Side-chain swaps in a minibinder against ribonuclease VapC

The target was ribonuclease VapC from a Thermoleophilaceae bacterium.

Target sequence: MISPDTSVLIAGFVPTHPFHSRAARRLAAVRRDGRLVAHTLAETYAVLTAPGGPYRAGPEAVVDYLEQFLGRPPAALSGSAYADHVRRLSRLALVGGAVYDALIALTATDAGATLVSLDRRAARSYRACGVEAELLN

Starting minibinder sequence: MTPEEKVKEKFKELFEKVKPELKEDNDEEEDLVIFLTNEFINLGKSLGVDYTEEREEIAKVMREMVRAL

All structures and binding outcomes here were predicted by computer, and none was measured.

Once N26G was in the starting sequence, predicted affinity was about the same. Neither Asn26, in a binder loop, nor the glycine replacing it made lasting contact with the target. The starting sequence remained the working design, the one on which each new mutant was built.

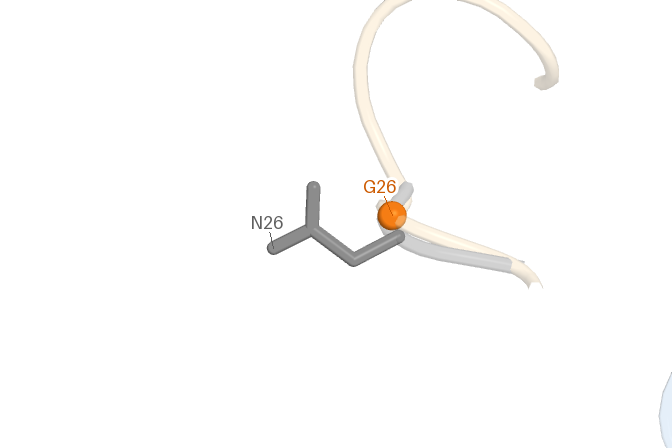
N26G, with the old side chain gray and the new residue orange; target residues, blue in close-ups, lie too far away to be drawn. These views use one predicted model apiece and draw its polar contacts as dashes; only those that persist from model to model count as bonds in the text.

The mutant carrying N38T far outperformed the working design in predicted binding. Asn38, on the binder's second helix, had grazed the target's Arg31 and Gln68, whereas the smaller, branched threonine grazed only Gln68. Such faint contacts did not explain so large a gain. N38T was carried forward.

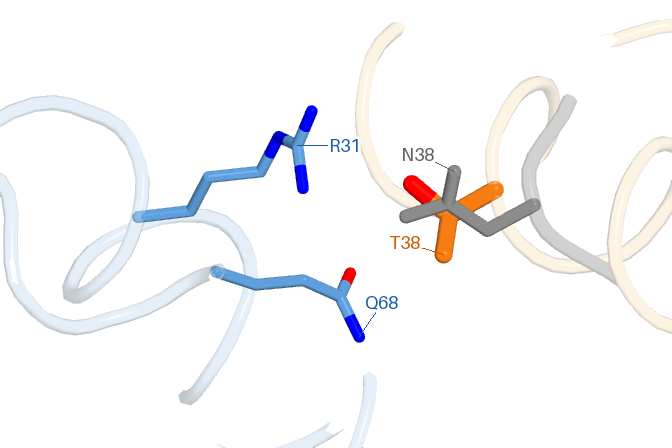
N38T with target residues Arg31 and Gln68.

When L22W was modeled, the complex was greatly destabilized. Leu22, on the binder's first helix, had rested against the target's Arg25. Tryptophan did so too, and binder Asp25 even gained a salt bridge to target Arg22. The contacts gave no clear cause, though the bulky ring may have fitted poorly. Leucine stayed.

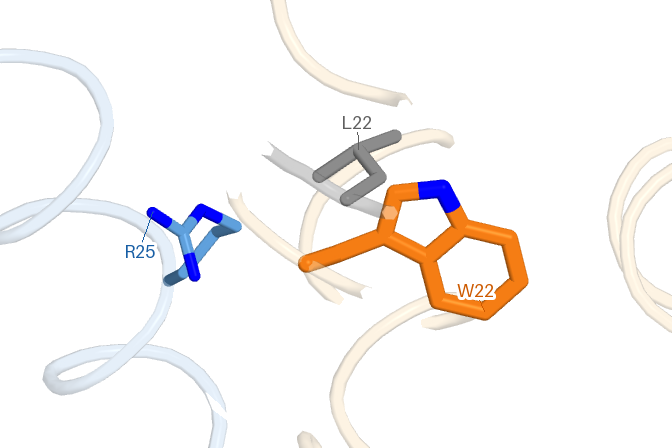
L22W with target residue Arg25.

The binder was altered by E21H, and its predicted grip loosened. Glu21, on the first helix, had formed a hydrogen bond with target Ser21 and a salt bridge with target Arg25. Histidine, shorter and mostly uncharged, only brushed the arginine. Losing both polar links probably caused the decline, and the swap was dropped.

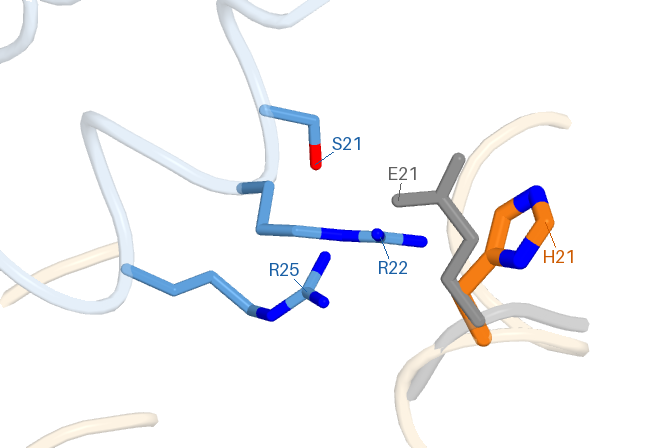
E21H with target residues Ser21, Arg22 and Arg25.

Owing to D27Y, the modeled complex weakened sharply. Asp27, in the binder's loop, had made a salt bridge with target Arg25, while the tyrosine could not be placed reliably. A large neutral ring was presumably a poor substitute for a compact negative charge, and aspartate was kept.

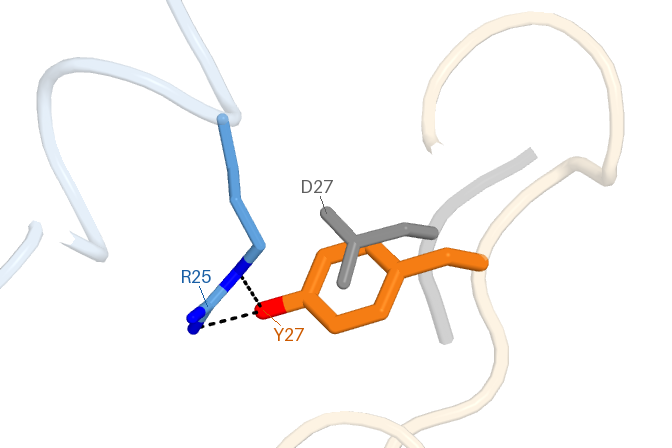
D27Y with target residue Arg25.

For I34L, predicted binding deteriorated relative to the working design. Ile34, on the binder's second helix, had lain against target Ala28 and Arg32. Leucine kept Ala28 but traded Arg32 for Arg31. Elsewhere, binder Phe35 gained contact with target Ser21 and binder Thr38 a hydrogen bond to Arg31, while binder Glu30 lost its contact with Arg32. The new contacts apparently did not repay those lost at Arg32, and isoleucine stayed.

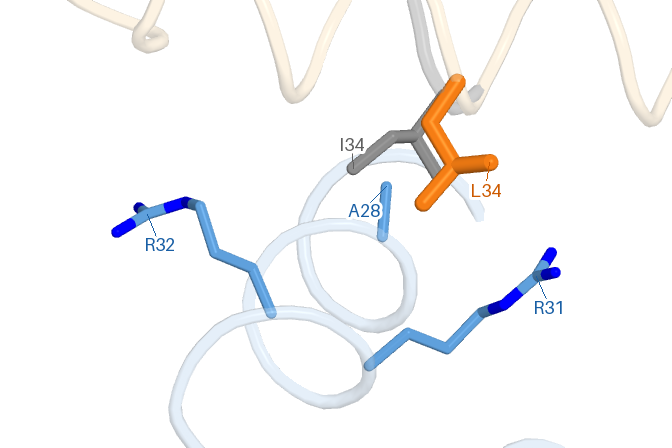
I34L with target residues Ala28, Arg31 and Arg32.

Once D27E was in the sequence, computed affinity was lower. Glutamate preserved the loop's salt bridge to target Arg25 and also leaned against that residue, so no lost contact accounted for the drop. Its extra methylene may have made the pairing less comfortable, suggesting that length mattered as well as charge. The swap was set aside.

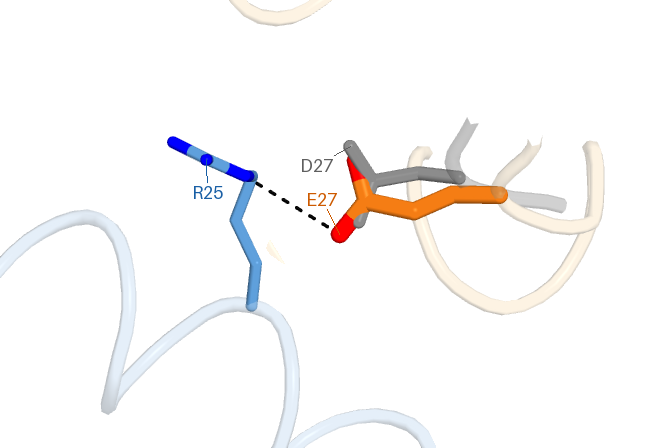
D27E with target residue Arg25.

The mutant carrying I34K and F35Q fell far short of the working design in predicted binding. On the binder's second helix, Ile34 had covered target Ala28 and Arg32, and Phe35 had covered target Ala24 and Arg25. Neither replacement could be positioned with confidence. Polar side chains probably suited these alanines poorly, and lysine brought positive charge toward arginines, but the two effects could not be separated here. Neither swap was kept.

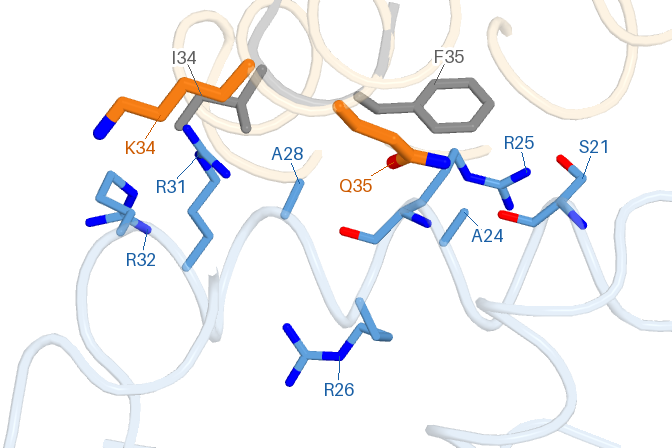
I34K and F35Q laid onto the earlier design's pose, with target residues including Ala24, Arg25, Ala28 and Arg32.

When I34E was modeled, the complex was strongly destabilized. Like isoleucine, glutamate lay against target Ala28 and Arg32, and it added packing and a salt bridge with target Arg31. The cost of stripping water from a charged group beside an alanine may have outweighed those additions. Ile34 was retained.

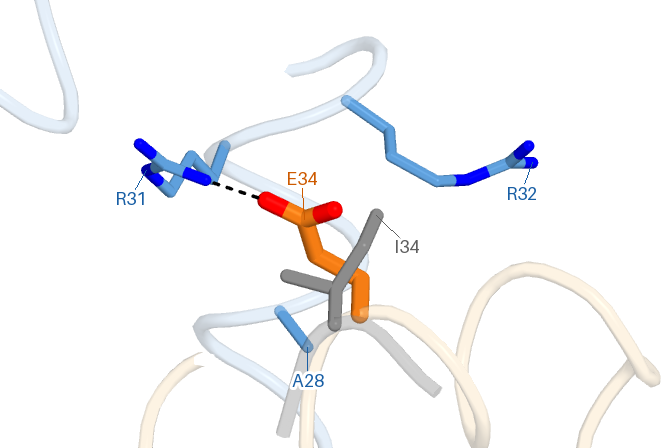
I34E with target residues Ala28, Arg31 and Arg32.

The binder was altered by V18L and E39A, and its expected grip became much looser. Val18, on the first helix, had lightly touched target Ser21, and Glu39, on the second, had hydrogen-bonded to target His20. The placement of both new residues was uncertain. An alanine side chain cannot make that bond, although either swap could have contributed. Both were discarded.

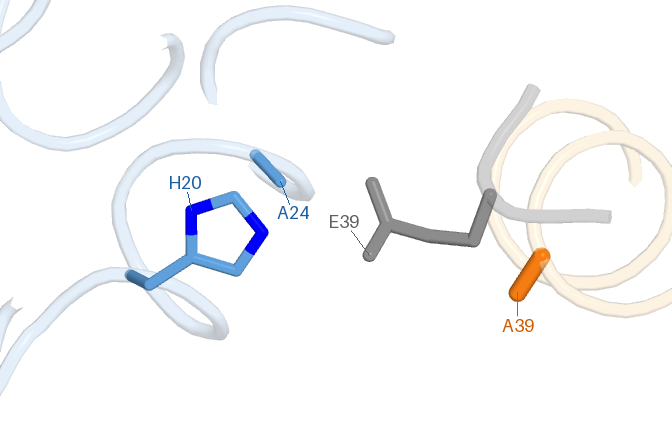
E39A with target residues His20 and Ala24.

Owing to L22D and E39Q together, the predicted complex weakened greatly. Binder Leu22 had lain along target Arg25 and binder Glu39 had bonded to target His20, but the model found no dependable arrangement for their replacements. Losing nonpolar surface at one site, negative charge at the other, or both could have been responsible. The working design stood.

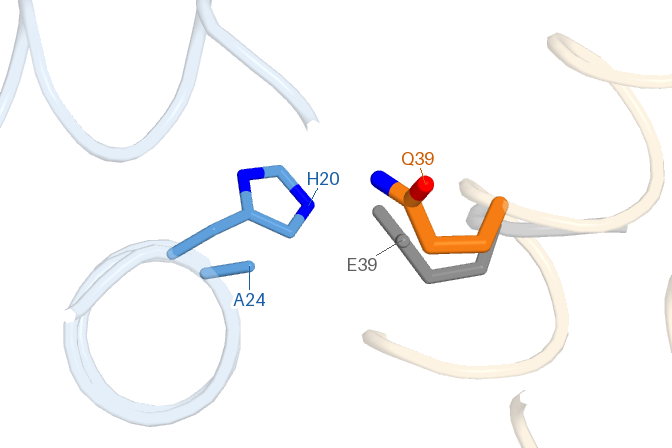
E39Q laid onto the earlier design's pose, with target residues His20 and Ala24.

For E39G alone, predicted binding deteriorated severely. Glycine gave up the hydrogen bond to target His20 and made no persistent contact instead. This single swap showed that binder position 39 mattered in its own right, probably through that bond, although glycine can also loosen a helix. Glutamate stayed.

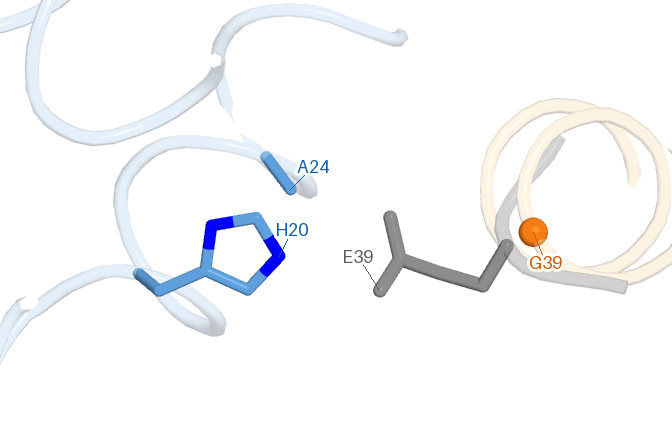
E39G with target residues His20 and Ala24.

Once V18A and E30Q were in the sequence, predicted affinity was much lower. Binder Val18 had skimmed target Ser21, and Glu30, on the binder's second helix, had rested against target Arg32. Neither new residue had a well-defined position. Removing a negative charge beside arginine may have hurt, as may shrinking the valine, and the pair was rejected.

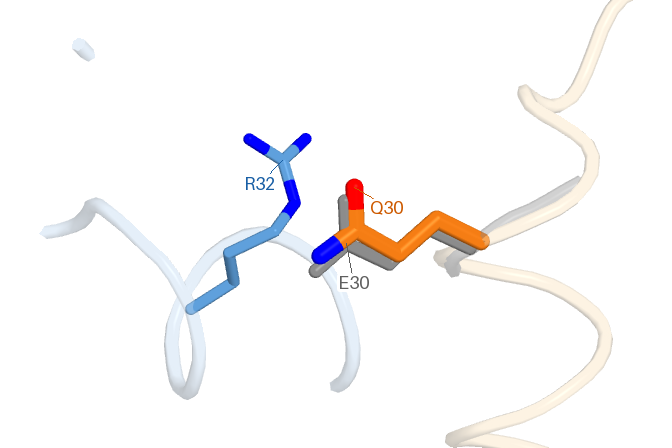
E30Q with target residue Arg32.

The mutant carrying F35E underperformed the working design by a wide margin in modeled binding. The ring of binder Phe35 had sat against target Ala24 and Arg25, whereas the glutamate's location was unresolved. Even with an arginine nearby, this site seemed to call for a broad nonpolar surface more than another charge. Phenylalanine was kept.

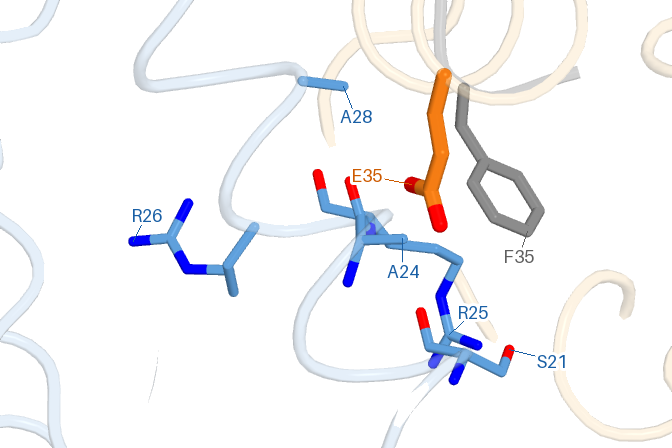
F35E laid onto the earlier design's pose, with target residues including Ser21, Ala24 and Arg25.

When V7T and L22I were modeled together, the complex was stabilized. Both lay on the binder's first helix. Position 7 had no regular target contact before or after, and Ile22 touched target Arg25 more lightly than leucine had. The contacts did not explain the gain, and neither swap could be credited alone. Both joined N38T in the working design.

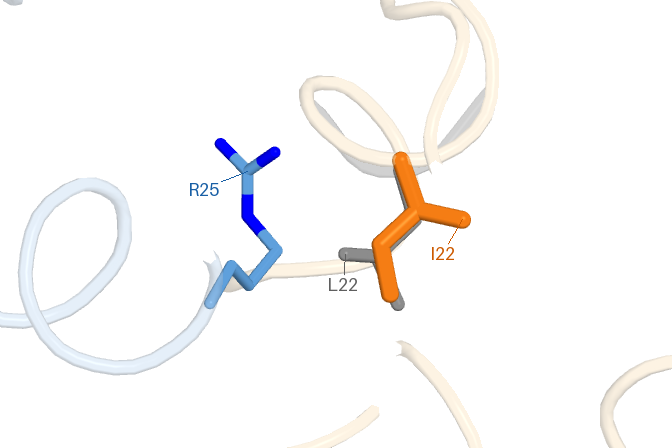
L22I with target residue Arg25.

The binder was altered by D27S, and its predicted grip loosened drastically. Serine lost the loop's salt bridge from this position to target Arg25 and formed no stable contact of its own. Together with the tyrosine and glutamate mutants, this suggested a need for both negative charge and short reach. Asp27 remained.

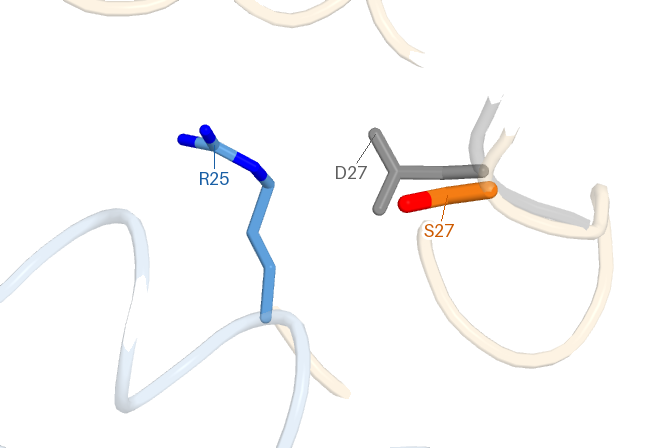
D27S with target residue Arg25.

Owing to L14Y, the modeled complex strengthened. Leu14, on the binder's first helix, had made no sustained contact with the target. The longer tyrosine just reached target His20 and Ser21, and binder Glu39 now also nestled against His20. The ring may have filled out this edge of the interface and supported the glutamate. L14Y was carried forward.

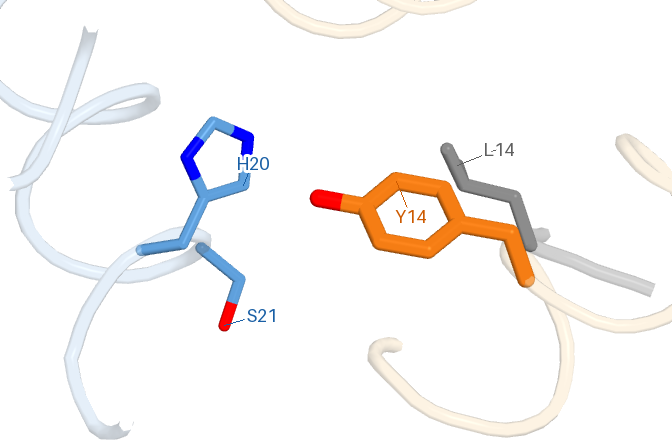
L14Y with target residues His20 and Ser21.

For N26G, now made in the updated working design, predicted binding persisted essentially unchanged. Neither asparagine nor glycine engaged the target consistently from this loop position. The neighboring binder residue Asp25 gained packing against target Arg25, with no evident benefit, and the swap was not adopted.

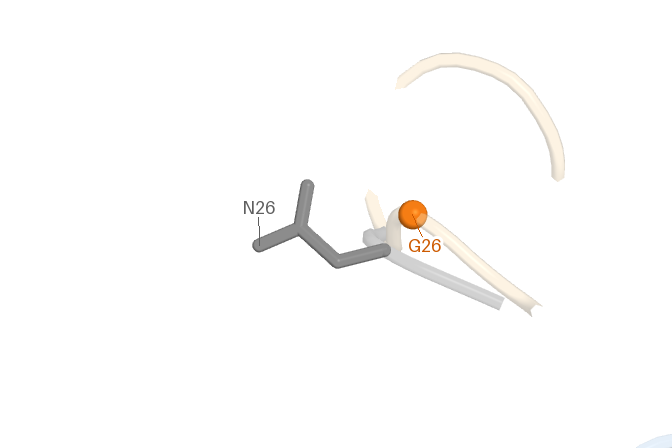
N26G, with no target residue near enough to be drawn.

The best design overall carried V7T, L14Y, L22I and N38T. It was predicted to bind far better than the starting design, and its interface was modeled with confidence.

Final sequence: MTPEEKTKEKFKEYFEKVKPEIKEDNDEEEDLVIFLTTEFINLGKSLGVDYTEEREEIAKVMREMVRAL

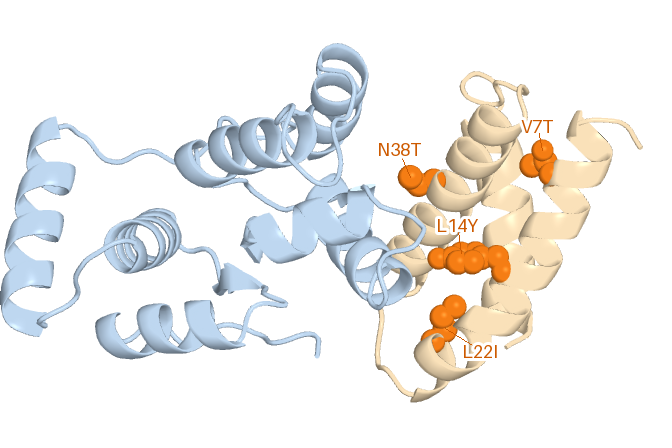
The whole final complex, with the target pale blue, the binder pale orange and the side chains that differ from the start as orange spheres.

The predictions favored a binder that met this helical, arginine-rich face of VapC with acidic side chains around a nonpolar center. Binder Glu21, Asp25 and Asp27 formed salt bridges with target Arg25, and aspartate was the best residue tried at position 27. Binder Glu30 and Asp31 met target Arg32, although Asp25 and Asp31 were never varied and Glu30 never alone. In the center, the favored residues were branched Ile34 over target Ala28 and aromatic Phe35 over target Ala24. Near target His20, they were Glu39 for its hydrogen bond and tyrosine at binder position 14. Threonine at position 38 and the pairing of Thr7 with Ile22 also helped, for reasons the contacts left open.

The predictions argued against removing the acids at binder positions 21, 27 and 39, putting charged or polar side chains at 34 and 35, and placing tryptophan at 22. Even the conservative swaps D27E and I34L lowered predicted binding while adding contacts, so side-chain shape appeared to matter alongside charge and polarity.